# Side-chain substitutions in a minibinder for a response regulator

A protein surface that mixes hydrocarbon, charge and exposed backbone poses a chemical problem: a partner has to cover the nonpolar patches while replacing the hydrogen bonds to water that it displaces. The surface here belonged to a response regulator from Thermomonosporaceae, possibly a single domain of it, and the partner was a 90-residue minibinder. All structures and binding outcomes were computed, and none was measured.

Target sequence: MHSVTALIRSLAAIWEIERRQGVRVLIIEDSGVGQLLRTIVKRDGHEPVLAGNGKEGWRLLVDRARPPDLLILDRMLPDMDGAEVLTRLREHAPTVDLPVLVLTAAARSSLHLDDGALTRVLAKPFDLAELRGVLADLASVDAHLPGGGRLTR

Starting binder: MREIGGLEFRLVPVKDYDEDTGKPITWYVVYLEGEPVALASGEEEKLTIYYKNAYFVLSPIIEDEDELEEVLDDLWEYIVEYDEELEAQQ

Each step was compared with the parent sequence, the best design up to that point.

## Step 1: Glu19Arg and Glu67Lys

In this model, Glu19Arg with Glu67Lys appeared to leave the binder worse at binding the target. The binder's Glu19, in a loop, had packed against target Arg75 and Thr104 through Ala106, hydrogen bonding to Thr104 and the backbone of Ala105 and Ala106. Binder Glu67, in helix 2, had only grazed target His2.

The variant could not be placed reliably. Arginine removes a like-charge pairing with target Asp74 but cannot accept hydrogen bonds as a carboxylate does, a possible cause that this pair did not isolate.

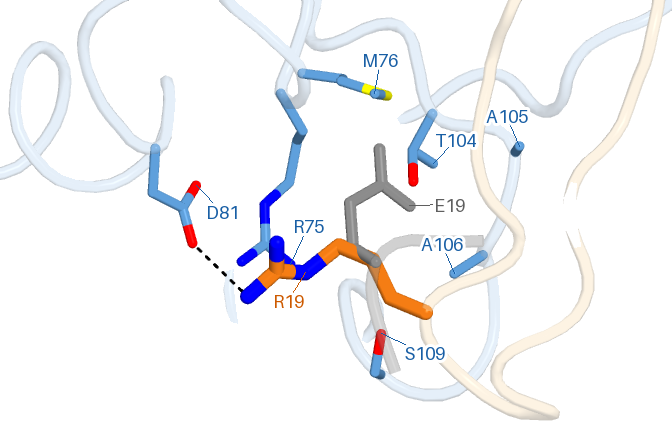
Glu19Arg near target Arg75 and Thr104 through Ala106, with the old side chain gray, the new one orange and target residues blue. Throughout, dashed lines are the polar contacts of just the one model drawn; a bond that most other predictions lack is treated as absent in the text.

## Step 2: Pro36His

The binder was changed by Pro36His, and predicted binding suffered. Pro36, in strand 4, had rested on target Leu36. With histidine, no dependable binding mode emerged, perhaps because a larger, polar ring suited that nonpolar contact poorly.

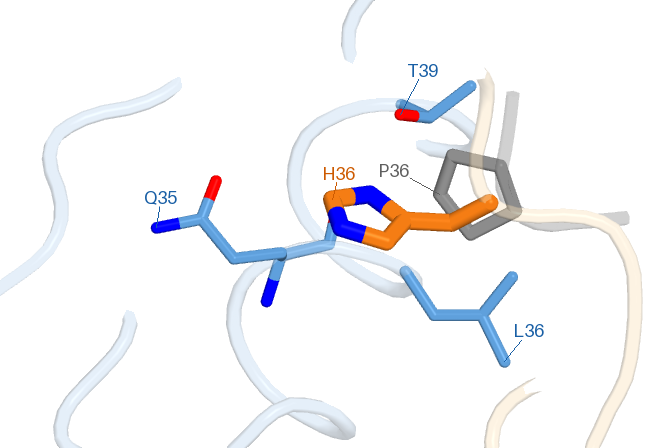
Pro36His beside target Gln35, Leu36 and Thr39.

## Step 3: Lys46Tyr

Lys46Tyr likely made a looser binder than the parent sequence. Lys46, in helix 1, had just reached target Asp127, and the variant's position was uncertain. Losing a positive charge near that acid may have mattered, though so faint a contact was thin evidence.

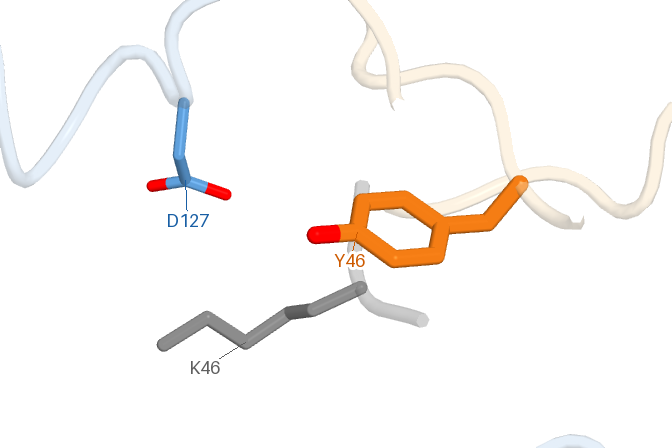
Lys46Tyr overlaid on the parent's pose, near target Asp127.

## Step 4: Thr21Glu

Against the parent sequence, Thr21Glu was predicted to bind more weakly. This binder loop position had no persistent target contact, yet the modelled complex became unreliable. The contacts did not explain why.

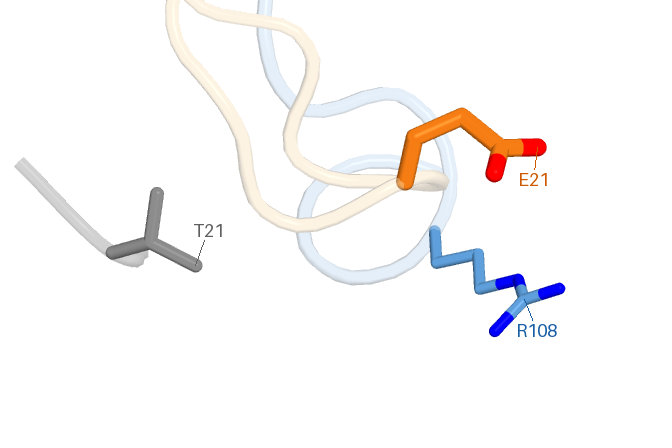
Thr21Glu overlaid on the parent's pose, near target Arg108.

## Step 5: Glu19Val and Ser59Leu

With Glu19Val and Ser59Leu, the binder was expected to hold the target more weakly, and it found no clear placement. Valine's side chain could make none of Glu19's hydrogen bonds, while Ser59, in helix 1, had only brushed target Ser3 and Thr5. The first loss seemed likelier to matter, but the two were not separated.

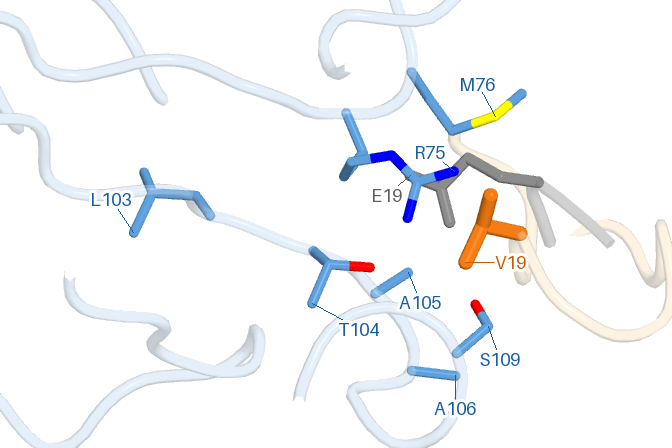
Glu19Val beside target Arg75, Met76 and Thr104 through Ala106.

## Step 6: Glu19Asp

Glu19Asp appeared to leave the modelled binder worse at binding. Aspartate kept the charge but was one methylene shorter, and even this left the pose unresolved. Target Thr104 through Ala106 probably required both a hydrogen-bond acceptor and glutamate's reach, a combination that arginine and valine also lacked.

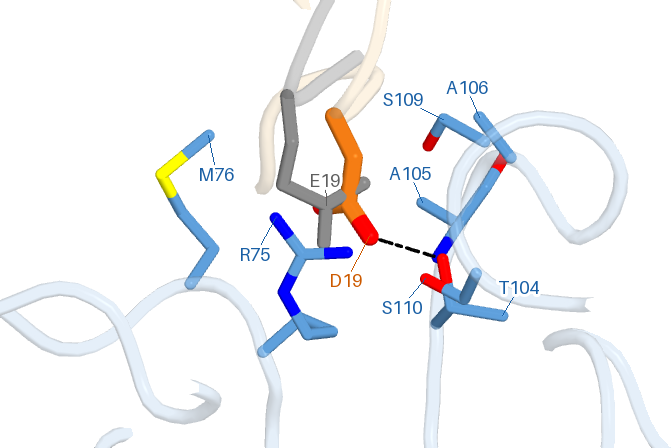
Glu19Asp beside target Arg75, Thr104 through Ala106, and Ser109.

## Step 7: Ser41Ile and Tyr78Phe

The binder received Ser41Ile and Tyr78Phe, and the predicted result was impaired binding. Its loop residue Ser41 had packed on target Pro125, and Tyr78, in helix 2, on target Ala6. No trustworthy complex resulted. Either isoleucine's branched bulk or the missing tyrosine hydroxyl could have been responsible.

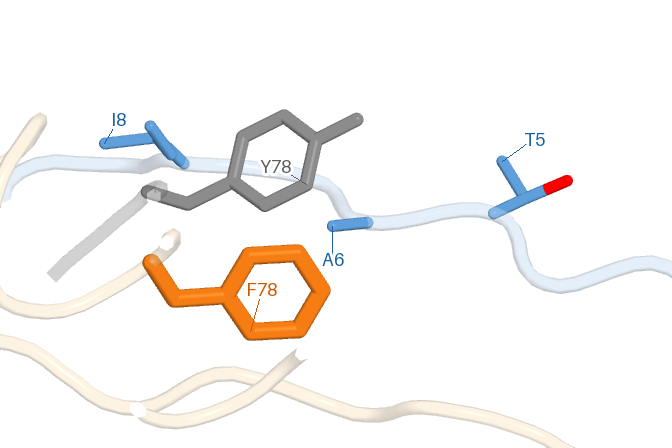
Tyr78Phe overlaid on the parent's pose, near target Thr5, Ala6 and Ile8.

## Step 8: Asp20His and Glu67Asn

Asp20His with Glu67Asn likely loosened predicted binding. The binder's loop residue Asp20 had lain against target Ala106 and hydrogen bonded to Ser109, whereas Glu67 was peripheral. The variant's placement was doubtful. Histidine may have been a poor replacement for a compact carboxylate facing a hydroxyl, although Glu67Asn could have contributed.

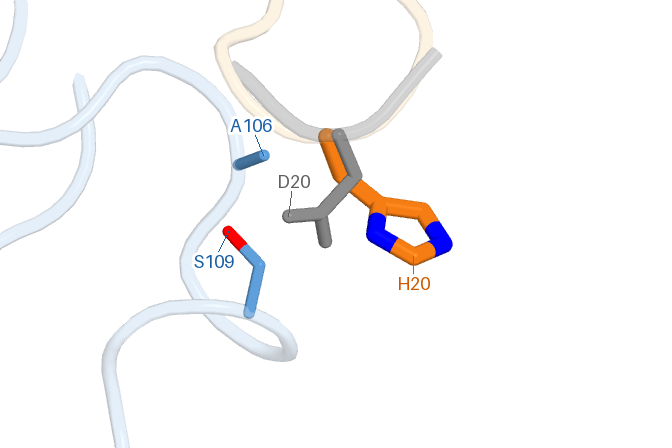
Asp20His beside target Ala106 and Ser109.

## Step 9: Leu39Ala

Compared with the parent sequence, Leu39Ala was weaker in predicted binding. From strand 4, Leu39 had packed against target Val33, Lys124, Pro125 and Phe126. Alanine gave no settled pose, presumably because a methyl group could not fill this largely nonpolar space.

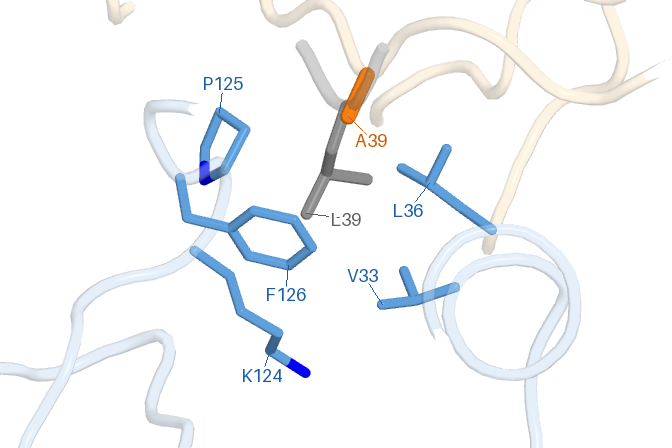
Leu39Ala facing target Val33, Leu36, Lys124, Pro125 and Phe126.

## Step 10: Glu63His

With Glu63His, the target was expected to be held more weakly. Glu63 sat in a binder loop without lasting target contact, so the interface offered no explanation for the variant's uncertain placement.

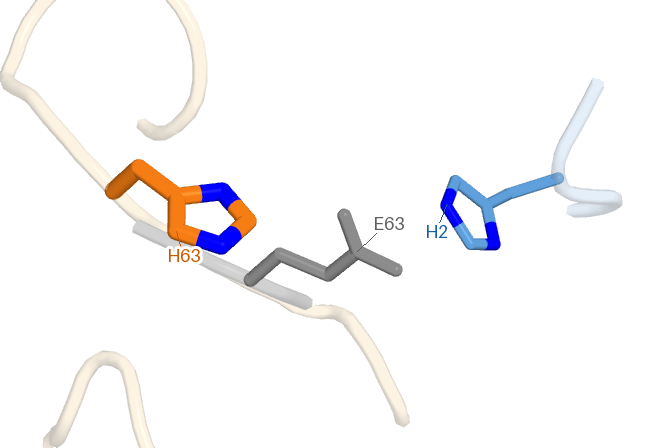
Glu63His overlaid on the parent's pose, near target His2.

## Step 11: Tyr50Met and Lys52Trp

In this model, Tyr50Met with Lys52Trp appeared to leave the binder far better at binding the target. Both sat in helix 1, where Tyr50 had packed on target Ile40 and Leu128, and Lys52 had skimmed target Arg43. Neither new side chain touched the target consistently.

Instead, the pose shifted. Binder Ile49 now packed on target Pro125, binder Asn53 hydrogen bonded to the backbone of target Phe126, and binder Glu33 met target Val4. The benefit therefore seemed indirect, perhaps a reseating of helix 1, and could not be assigned to either substitution. Both were carried into the new parent sequence.

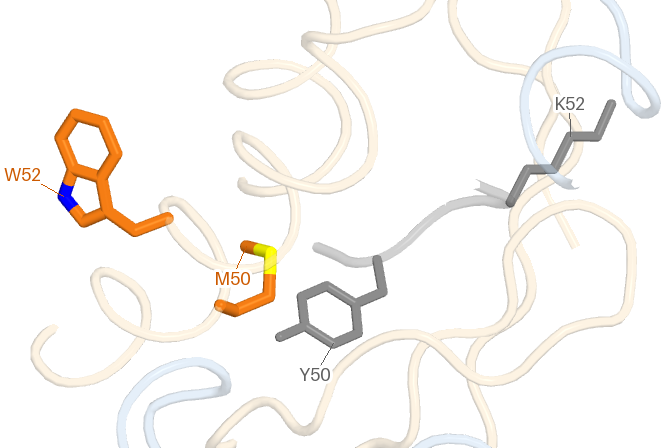
Tyr50Met and Lys52Trp, with the old binder overlaid on the new pose and no target residue close enough to draw.

## Step 12: Ala38Arg and Asn53Asp

Ala38Arg and Asn53Asp were introduced together, and predicted binding fell steeply. Ala38, in strand 4, had lightly touched target Leu36. Asn53 had hydrogen bonded to the backbone of target Phe126 and Leu128, and packed on the latter.

The variant had no reliable pose. Aspartate lacks asparagine's donor group and would bring negative charge near target Asp127, while arginine might crowd target Leu36. Either could explain the loss.

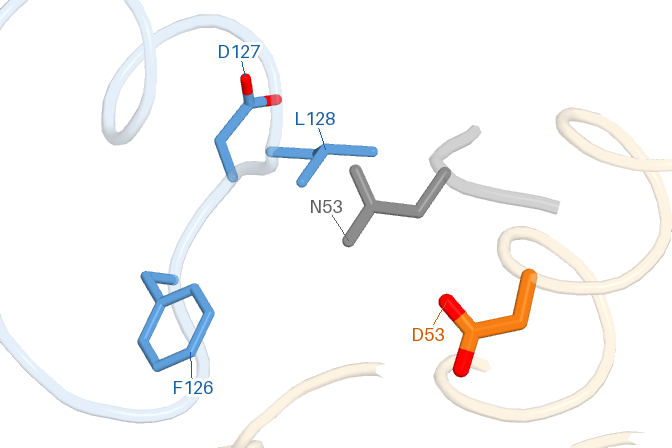
Asn53Asp overlaid on the parent's pose, near target Phe126, Asp127 and Leu128.

## Step 13: Pro36Asp and Ile62Asp

Pro36Asp with Ile62Asp likely made a much looser binder, whose position the model left undetermined. Binder Pro36 had packed on target Leu36, and the binder's loop residue Ile62 on target His2. Both substitutions replaced hydrocarbon with a carboxylate, which is costly to strip of water, so either may have hurt.

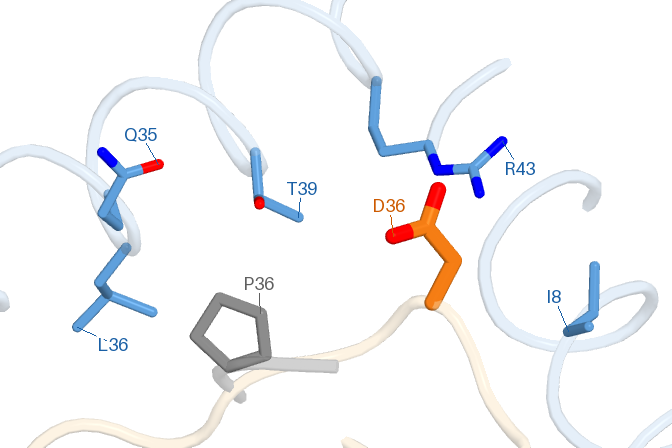
Pro36Asp overlaid on the parent's pose, near target Gln35, Leu36, Thr39 and Arg43.

## Step 14: Pro36Ala

Relative to the parent sequence, Pro36Ala was computed to bind more weakly. Alanine still packed on target Leu36, suggesting that a small nonpolar group could maintain the contact. Proline's ring may have added useful surface or backbone rigidity.

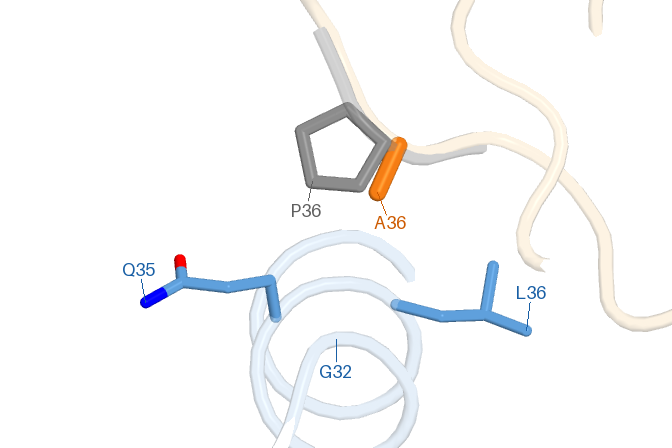
Pro36Ala near target Gly32, Gln35 and Leu36, with the old binder overlaid on the new pose.

## Step 15: Val14Ile and Pro36Asn

With Val14Ile and Pro36Asn, the predicted hold on the target was far weaker. Val14, in strand 2, had packed on target Ser31, and the variant could not be positioned with confidence. A polar amide facing target Leu36 fitted the pattern of histidine and aspartate, though isoleucine's extra carbon was not tested alone.

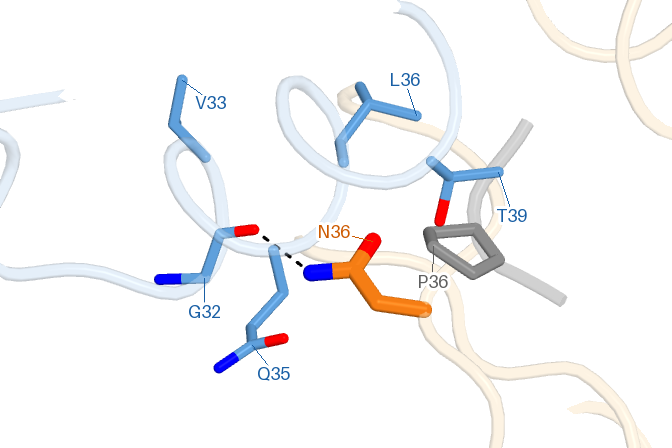
Pro36Asn beside target Gly32, Val33, Gln35, Leu36 and Thr39.

## Step 16: Val29Thr

Val29Thr appeared to make the modelled binder worse at binding. Val29, in strand 3, had packed on target Gly32, whereas threonine only grazed Gly32 and Val33. Binder Glu33 also lost its contact with target Val4, and binder Glu67 its hydrogen bond to target His2. Since the two side chains are similar in shape, the added polarity was a plausible cause.

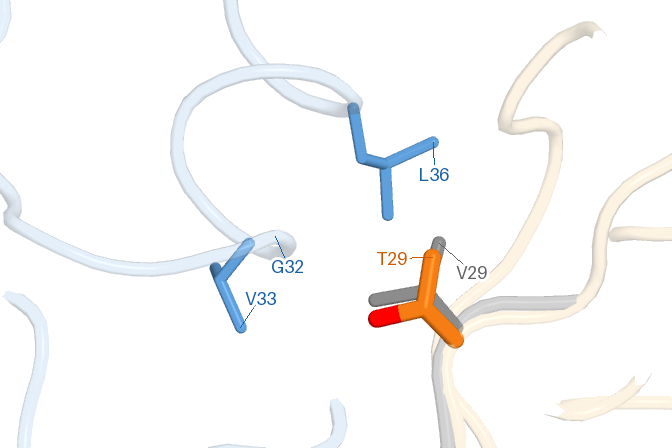
Val29Thr beside target Gly32, Val33 and Leu36.

## Step 17: Asn53Lys

The binder was changed by Asn53Lys, and a large impairment of predicted binding followed. Lysine formed a salt bridge with target Glu130 but gave up asparagine's bonds to the Phe126 and Leu128 backbone.

Other contacts rearranged. Binder Val14 moved from target Ser31 to Gly32, and Val29 left Gly32. Binder Lys46 and Met50 reached target Pro125 as Leu39 lost it. The salt bridge apparently could not replace a short, neutral amide holding the backbone, a reading also consistent with the aspartate variant.

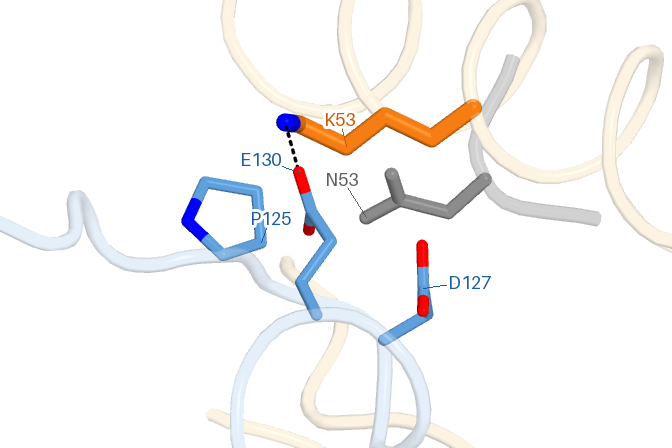
Asn53Lys near target Pro125, Asp127 and Glu130, with the old binder overlaid on the new pose.

## Step 18: Ile49Leu

Ile49Leu likely made a much tighter binder than the parent sequence in the model. In helix 1, isoleucine had packed on target Pro125 alone, while leucine covered Pro125, Phe126 and Asp127. Moving the branch one carbon outward probably improved the fit, and leucine also tends to suit helices better.

Binder Glu19 gained packing on target Met76, Lys46 on Pro125, and Asn53 on Asp127. Binder Val14, Val29 and Glu33 lost their contacts with target Ser31, Gly32 and Val4, respectively, which suggested those were dispensable. Leu49 was retained.

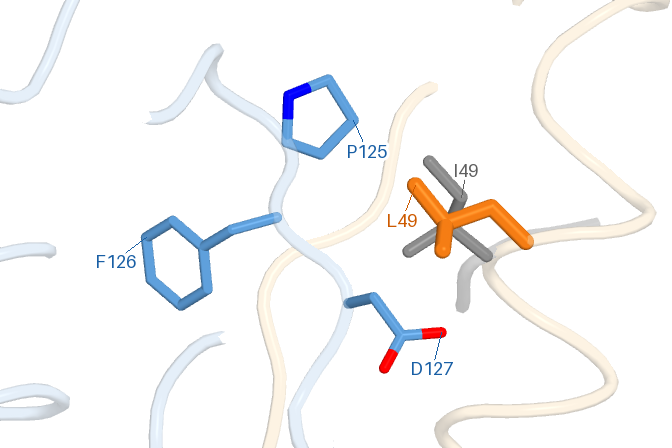
Ile49Leu against target Pro125, Phe126 and Asp127.

## The resulting design

The best design carried Ile49Leu, Tyr50Met and Lys52Trp. It was predicted to bind far better than the starting binder, with a confidently modelled interface.

Final binder: MREIGGLEFRLVPVKDYDEDTGKPITWYVVYLEGEPVALASGEEEKLTLMYWNAYFVLSPIIEDEDELEEVLDDLWEYIVEYDEELEAQQ

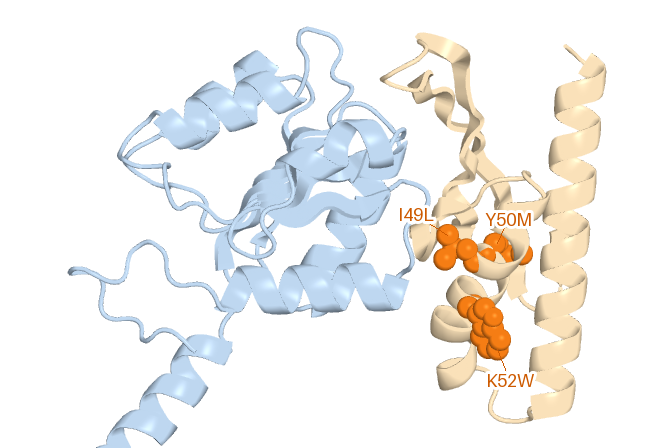
The whole final complex, with the target pale blue, the binder pale orange and side chains that differ from the start as orange spheres.

## What this target wants from a binder

The predictions favored close coverage of the target loop from Lys124 to Asp127, with leucines at binder positions 39 and 49 and a neutral asparagine at 53 bonding to the Phe126 and Leu128 backbone. Around these, binder Trp27 and Lys46 packed on target Pro125, binder Asp16 formed a salt bridge with target Lys124, and binder Phe56 lay on target Leu128, Ala129 and Arg132. The roles of Trp27, Asp16 and Phe56 went untested. Met50 and Trp52 were favored as a pair, apparently for their effect on the pose.

At target Thr104 through Ala106, the predictions favored a full-length glutamate at binder position 19, despite nearby Asp74. Binder Asp20, bonded to target Ser109, had more tentative support. Opposite target Leu36, compact, nonpolar proline was preferred.

The predictions argued against shortening Glu19, trimming Leu39, placing polar side chains at binder positions 29 or 36, and trading Asn53's backbone hydrogen bonds for a charge.